Substitutions in an antibody against a molybdopterin synthase sulfur carrier subunit

A loop glutamate, approached by both antibody chains, marks this site on the molybdopterin synthase sulfur carrier subunit from Ogataea. Other acidic residues and a hydrophobic patch lie nearby.

Target sequence: MVAVAIEYFGPAKTYTNGVAHERVELTEPATLNTLIQHVGRSYSSEFAQYIVSSCGVVVNEDYVETERIGIEFFGKNIALQSGDVVGIIPPVSSG

Starting antibody Fv: VH: QVQLLESGAELARPGASVKLSCKASGYNLAKSAMQWVRQRPGQGLEWIGAIFTLLGTARYSQKFKGKATLTADTSSSTASMQLSSLASEDSAVYYCARRKGHFYYWGQGTSVTVSS VL: DIQMTQSPSSLSASLGGKVTITCKANQDLYHRLAWYQHKPGKGPRLLIYYGSNLPSGISSRFSGSGSGRDYSFSISNLEPEDAATYYCLQDSIFLWTFGGGTKLEIK

Backbone model:
């Protein structure tokens, strides 16, 4: 199991009913893709799609470079390790 | 060969504003956050805030909301912090910093002196 | 808001000795706790990351331990160059908090 944290910035919290951050345990191999699929199962597939299509995603303060074709491809080559913190940063924050 | 080069020392009067800059080289500023930290004389390190530069999203320490404004210009590879309504307690050395994994890169510090 | 209590605020120790500094948080940091050395006129220097990990190029005289809310940092076989101020830093939620600092003097 790999334990990571995820932080939801600004309007992303609308999809999580106000949850700003949480800890997620992932089975190995853990990737950004498996994390985002977990988020889709925990909240909604609409949220997972919003993240993939519209949000900046950071791992430990570095923006990830990954294909934004769809949920099944997003972040598949980005491994996660225990202690990593992932940020979901929407393109427009509420004012 | 990441380098963070900060702007020169500032002398300001109470109530004024200053804008500090941090020029990044050796990486694409748009791909990471930039941190800002200060140290007042005889005091510890204080986190001011961070800017996540791709989308211009900033987060601030509660203490510095309304005091500091963080921006970034990726075309010039420069992050900036504006400090407003300066007071004597804002006299400090101000650092920009970047964390990539477990590596830290710090600017050399910019001294700001607020005097009447 | 995450609050950090660093202890002690200052200490003196002899060359070749060992010191231990602690940080306590008001919530779980998930091992996202670093230790920094800071000397006047220089930027902070990372000594320990993720609670206990030693970066490449940092002496094994520096060590860190702890989990949850309670973290410790030690310097063994003290050298004159270890005189500095030491800080813990948490970054577990993309908000940084520094501990209050520990000024170490070497006798």
């Amino acid at each position: 199991m790999v334990a990571v944290a995820i932080e939801y910035f600004g309007p992303a919290k609308t999809y999580t009913n106000g949850v700003a951050h949480e800890r997620v345990e992932l089975t190995e191999p853990a990737t950004l893709n498996t994390l985002i699929q977990h988020v889709g199962r925990s909240y909604s597939s609409e949220f997972a799609q919003y993240i993939v299509s519209s949000c900046g995603v950071v791992v430990n303060e570095d923006y990830v470079e990954t294909e934004r074709i769809g949920i099944e491809f997003f972040g598949k080559n980005i491994a996660l390790q225990s202690g990593d913190v992932v940020g979901i940063i929407p393109p427009v924050s509420s004012g | 060969q990441v380098q963070l080069l900060e702007s020169g020392a500032e002398l300001a009067r109470p109530g004024a504003s200053v804008k500090l800059s941090c020029k990044a080289s050796g990486y694409n500023l748009a791909k990471s956050a930039m941190q800002w930290v200060r140290q007042r004389p005889g005091q510890g390190l204080e986190w001011i805030g961070a800017i996540f530069t791709l989308l211009g999203t900033a987060r601030y320490s509660q203490k510095f909301k309304g005091k500091a404004t963080l921006t970034a210009d990726t075309s010039s590879s420069t992050a900036s912090m504006q400090l407003s309504s300066l007071a004597s307690e804002d006299s400090a050395v101000y650092y920009c910093a970047r964390r990539k994994g477990h590596f830290y890169y710090w600017g050399q510090g910019t001294s700001v002196t607020v005097s009447s | 808001d995450i609050q950090m209590t660093q202890s002690p605020s200052s200490l003196s120790a002899s060359l070749g000795g060992k010191v231990t500094i602690t940080c306590k948080a008001n919530q779980d940091l998930y091992h996202r706790l670093a230790w920094y050395q800071h000397k006047p006129g220089k930027g902070p220097r990372l000594l320990i990351y993720y609670g206990s990990n030693l970066p490449s190029g940092i002496s094994s005289r520096f060590s860190g331990s702890g989990s949850g809310r309670d973290y410790s940092f030690s310097i063994s076989n003290l050298e004159p160059e270890d005189a500095a101020t030491y800080y813990c830093l948490q970054d577990s939620i993309f908000l940084w908090t520094f501990g209050g600092g520990t000024k170490l003097e070497i006798k």

Numbering is sequential along each chain. All structures and outcomes here are computed predictions, with no measurement of binding behind them.

The glutamate is target E61, initially hydrogen-bonded to heavy Q35 and light W96. Heavy CDR-H2 covers the patch formed by target F9, V58, Y63 and I89. Each variant is compared with the baseline, the best design so far.

Variant 1. Light I93S is predicted to leave stability about the same. This CDR-L3 isoleucine only grazes target E7, and serine grazes E7 and V85, so the larger side chain seems to contribute little here. The starting design remains the baseline.

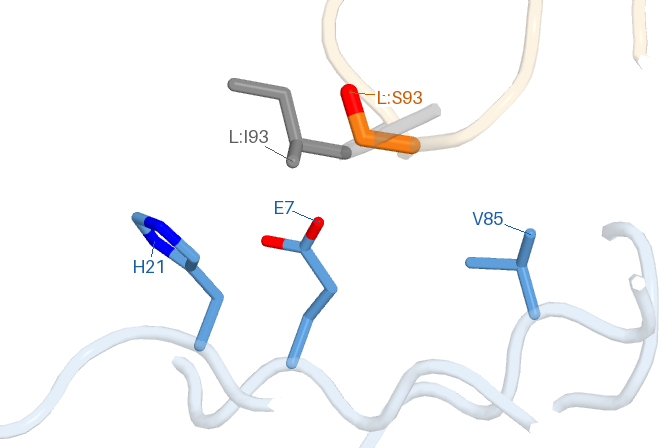
Light I93S near target E7, H21 and V85, with the old side chain gray, the new one orange and target residues blue. Throughout, dashed lines are the polar contacts of just the one model drawn; the text counts only contacts that most of the models share.

Variant 2. Light R32K/D91Y is predicted to destabilize the complex. In CDR-L1, lysine keeps arginine's hydrogen bond to the target G83 backbone and adds a salt bridge to D84, but loses the N60 hydrogen bond and V85 packing. In CDR-L3, tyrosine removes a negative charge near target E61 without making a steady contact, while heavy R99 gains a salt bridge to E61. The losses may outweigh the improved charge pairing, though neither substitution is tested alone. Both are dropped.

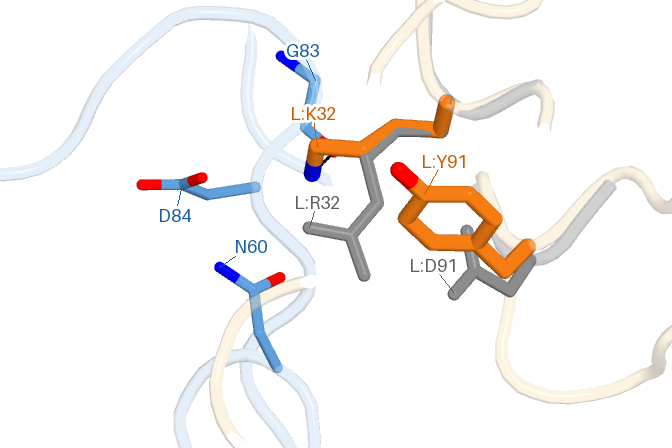
Light R32K/D91Y with target N60, G83 and D84, the old binder laid onto the new pose.

Variant 3. Heavy L54P probably destabilizes the modelled complex. Leucine and proline both rest against target Y63, so contacts offer no explanation. Proline might constrain the CDR-H2 backbone unfavorably. Leucine stays.

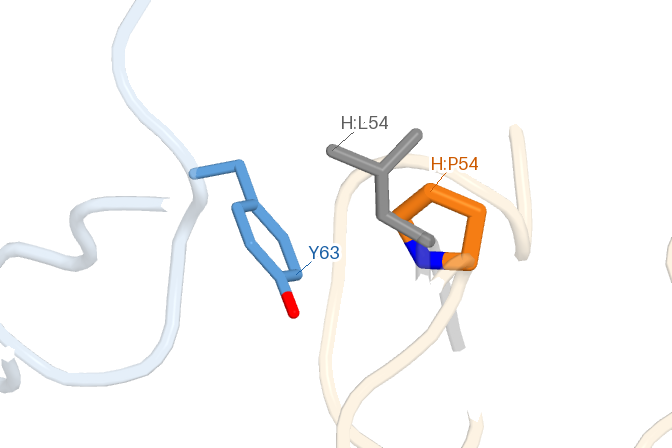
Heavy L54P beside target Y63.

Variant 4. With light F94L, predicted stability hardly changes. Leucine preserves this CDR-L3 position's packing against target E7, F9 and V85, while giving up V58, E61, V86 and G87. A smaller hydrophobic side chain appears sufficient, but brings no advantage, and the baseline keeps phenylalanine.

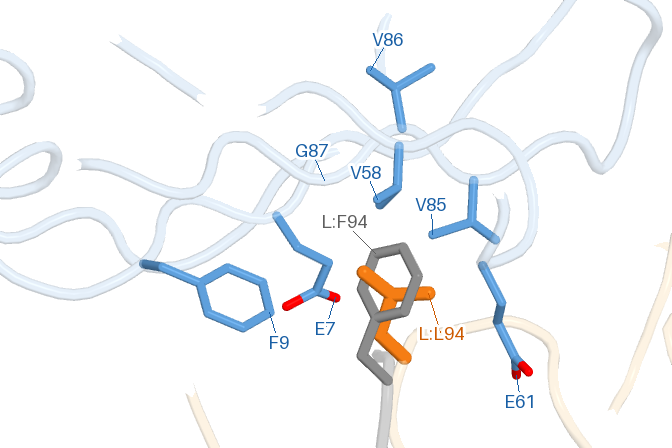
Light F94L among target E7, F9, V58, E61, V85, V86 and G87.

Variant 5. Heavy L55I/light W96R is predicted to stabilize the complex greatly. In CDR-H2, isoleucine retains target I89 and exchanges P91 for V92. In CDR-L3, arginine replaces tryptophan's hydrogen bond to target E61 with a salt bridge, a natural match for an acidic site.

The wider interface shifts too. Heavy R59 hydrogen-bonds to the target Y8 backbone, light Y30 reaches target A3, and the light S92 backbone bonds to target R23. Heavy K31 and A33 lose their backbone bonds, and heavy L54 leaves target Y63. The credit cannot be divided between the substitutions, and both enter the new baseline.

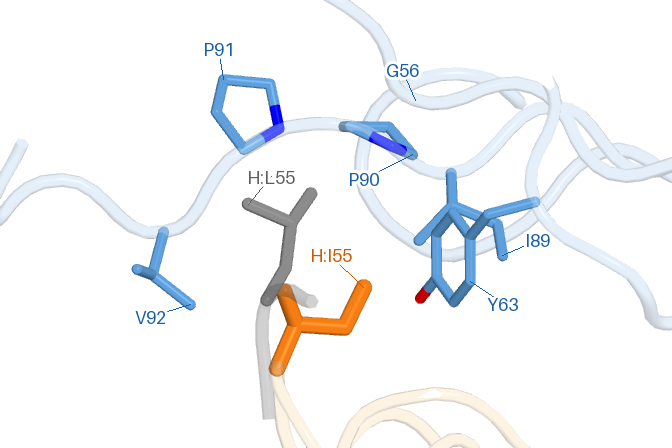
Heavy L55I with target G56, Y63, I89, P90, P91 and V92.

Variant 6. Heavy I55L/R99S strongly destabilizes the predicted complex. The restored leucine keeps target I89 but contacts Y63 instead of V92. In CDR-H3, serine hydrogen-bonds to target E61, which arginine only brushed, while heavy R59 loses its bond to the target Y8 backbone. Either a repositioned CDR-H2 or the loss of positive charge could be responsible. Neither substitution is kept.

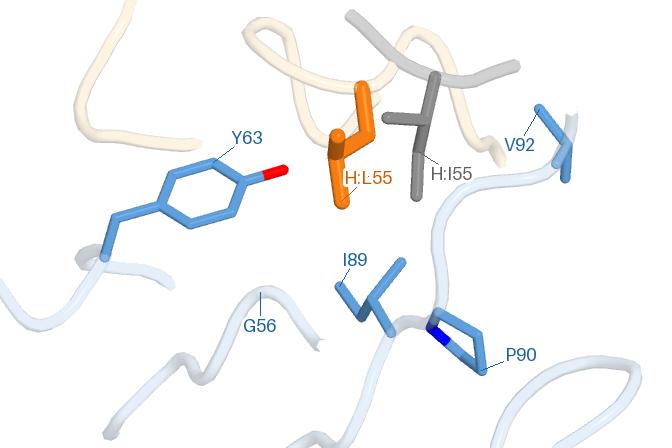
Heavy I55L with target G56, Y63, I89, P90 and V92.

Variant 7. Light I93F is predicted to destabilize the complex sharply. The ring packs against target A5, H21 and R23, which isoleucine only skims. However, the contacts of heavy R59 with target Y8, light Y30 with target A3, and light S92 with target R23 disappear. Since serine was tolerated earlier, the likely problem is bulk displacing the antibody. Isoleucine stays.

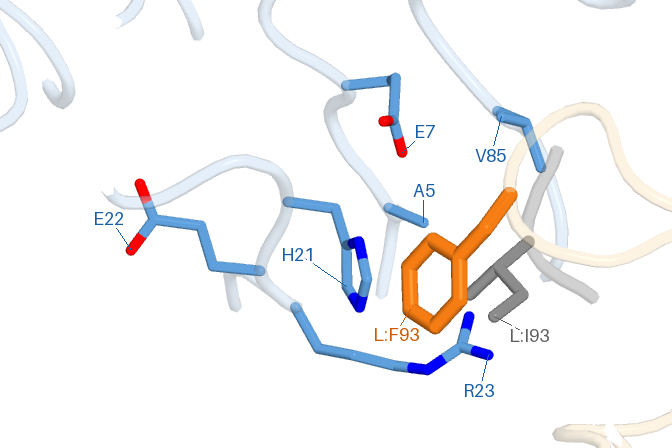
Light I93F near target A5, E7, H21, E22, R23 and V85.

Variant 8. For light S92M, the prediction is a large destabilization. The CDR-L3 serine bonds to target R23 through its backbone, whereas the methionine variant yields no reliable binding arrangement. A long side chain may not fit, but there are no dependable contacts to confirm this. The baseline is unchanged.

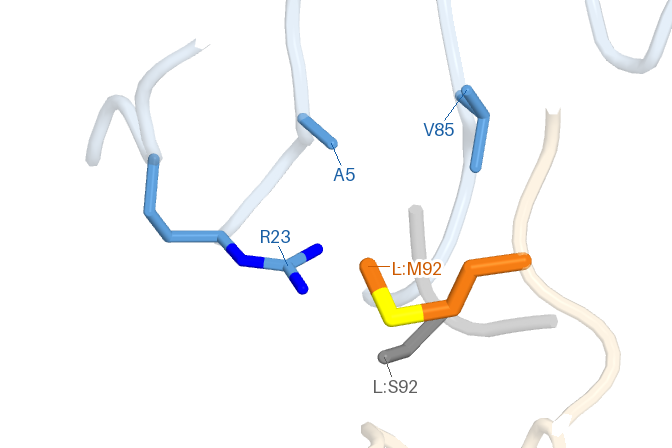
Light S92M near target A5, R23 and V85, the variant laid onto the earlier design's pose.

Variant 9. Light F94G is expected to destabilize the complex. Phenylalanine packs against target E7, F9 and E61 and makes a backbone hydrogen bond to E7. Glycine merely grazes the two glutamates, and the contacts with target Y8, A3 and R23 lost in variant 7 vanish again. Together with the earlier tolerance of leucine, this suggests a need for hydrophobic bulk. Phenylalanine is retained.

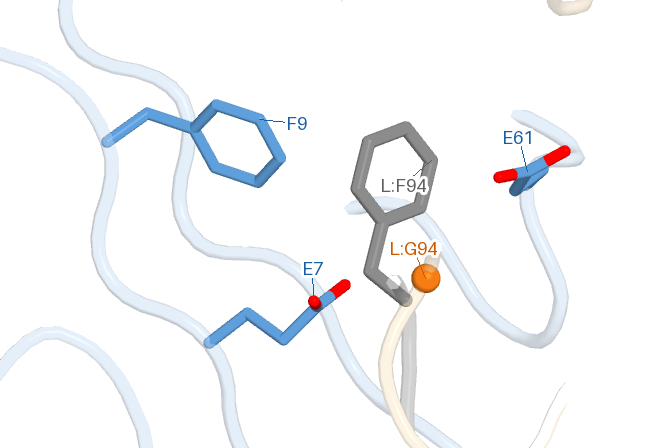
Light F94G with target E7, F9 and E61.

Variant 10. Heavy F52W/light S92D is predicted to destabilize the complex severely. In the baseline, the CDR-H2 phenylalanine sits against target F9, V58 and I89, and the serine backbone bonds to target R23. The variant cannot be placed with confidence. Tryptophan could crowd the patch, or aspartate could suit light 92 as poorly as methionine did. Both are discarded.

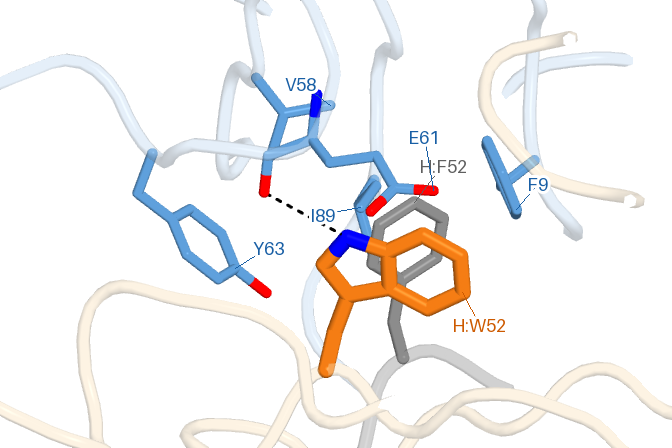
Heavy F52W with target F9, V58, E61, Y63 and I89.

Variant 11. Heavy K31F has essentially no effect on predicted stability. Both side chains make only glancing contact with target Y63, suggesting that this CDR-H1 position is now peripheral. Lysine stays.

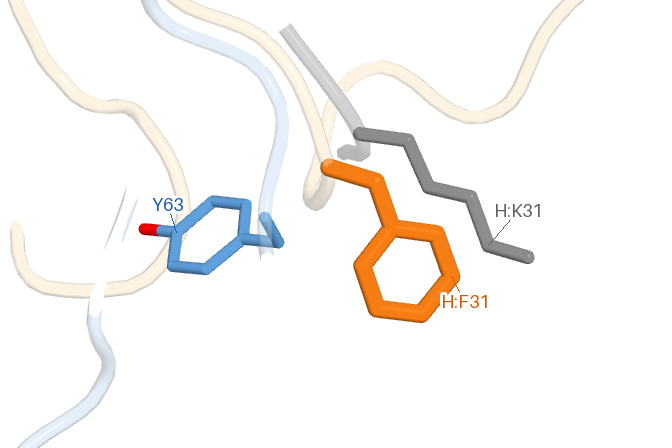
Heavy K31F beside target Y63.

Variant 12. Heavy T57S is predicted to stabilize the complex. Serine maintains threonine's packing against target F9 and adds a hydrogen bond to the G10 backbone. Both residues carry a hydroxyl, so removing the methyl group may let this part of CDR-H2 adopt a better bonding geometry. The substitution joins the baseline.

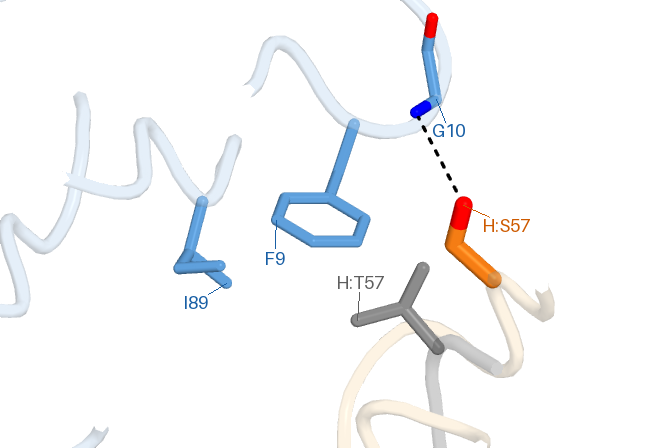
Heavy T57S with target F9, G10 and I89.

Variant 13. Heavy K31N/light I93F markedly destabilizes the modelled complex. Lysine packs against target Y63 in this baseline, while asparagine only skims D62 and Y63. Phenylalanine again presses on target A5, H21 and R23, and heavy S57 loses target F9 and G10. Variant 7 makes the ring the likelier cause, leaving asparagine's effect unknown. Neither is carried forward.

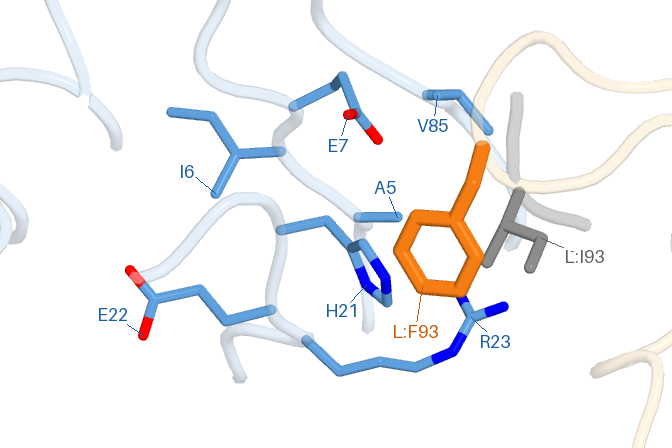
Light I93F near target A5, I6, E7, H21, E22, R23 and V85.

Variant 14. Heavy L54W is predicted to be strongly destabilizing. Leucine touches target V92, whereas tryptophan spreads across F9, V58, E61, Y63 and I89. Meanwhile, heavy I55 loses target P90, and heavy S57 loses target F9 and G10. The large ring seems to win its contacts by displacing its CDR-H2 neighbors, and leucine is kept.

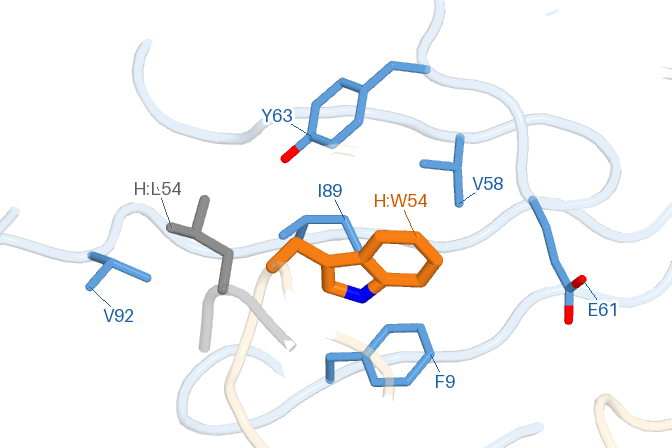
Heavy L54W among target F9, V58, E61, Y63, I89 and V92.

Variant 15. A large predicted destabilization follows light Y30F/Y50L. In CDR-L1, phenylalanine preserves packing against target A3 and R23. In CDR-L2, leucine gives up tyrosine's faint contact with target N60. Heavy R98 gains a salt bridge to target D62, but heavy I55 and S57 lose the same contacts as in variant 14. The small local changes do not explain so large an effect, and both tyrosines stay.

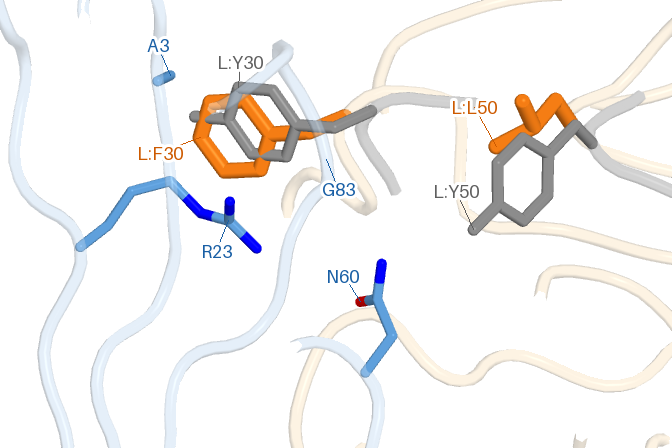
Light Y30F/Y50L with target A3, R23, N60 and G83.

The best design is variant 12, carrying heavy L55I/T57S and light W96R. Its interface is modelled with confidence, and its complex is predicted to be far more stable than the starting one.

Final sequence: VH: QVQLLESGAELARPGASVKLSCKASGYNLAKSAMQWVRQRPGQGLEWIGAIFTLIGSARYSQKFKGKATLTADTSSSTASMQLSSLASEDSAVYYCARRKGHFYYWGQGTSVTVSS VL: DIQMTQSPSSLSASLGGKVTITCKANQDLYHRLAWYQHKPGKGPRLLIYYGSNLPSGISSRFSGSGSGRDYSFSISNLEPEDAATYYCLQDSIFLRTFGGGTKLEIK

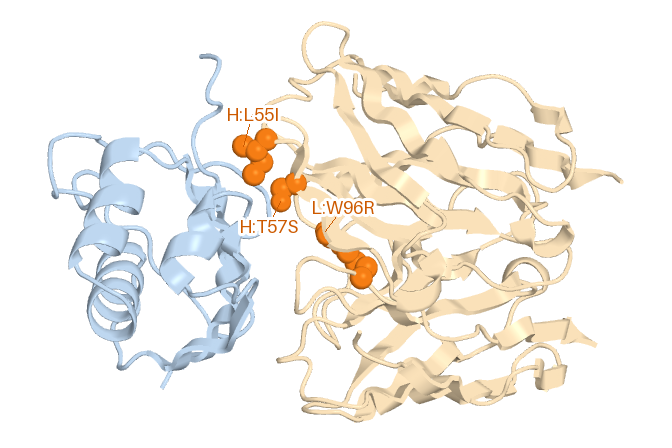
The final complex, with the target pale blue, the binder pale orange and side chains that differ from the start as orange spheres.

For this target, the predictions favor positive charges facing its glutamates: light R96 at target E61, and heavy R59 at target E7, where it also bonds to the Y8 and A20 backbones. Around target F9 and I89, they favor hydrophobic heavy F52 and I55, with a small hydroxyl side chain at heavy 57 to reach the target G10 backbone. Light 94 appears to need hydrophobic bulk, with leucine matching phenylalanine in the starting design. Light R32, Y30 and S92 complete the interface at target N60, G83, A3 and R23.

The predictions argue against tryptophan and probably proline at heavy 54, phenylalanine at light 93, methionine at light 92 and glycine at light 94. Added packing is disfavored here when it costs neighboring residues their hydrogen bonds to the target.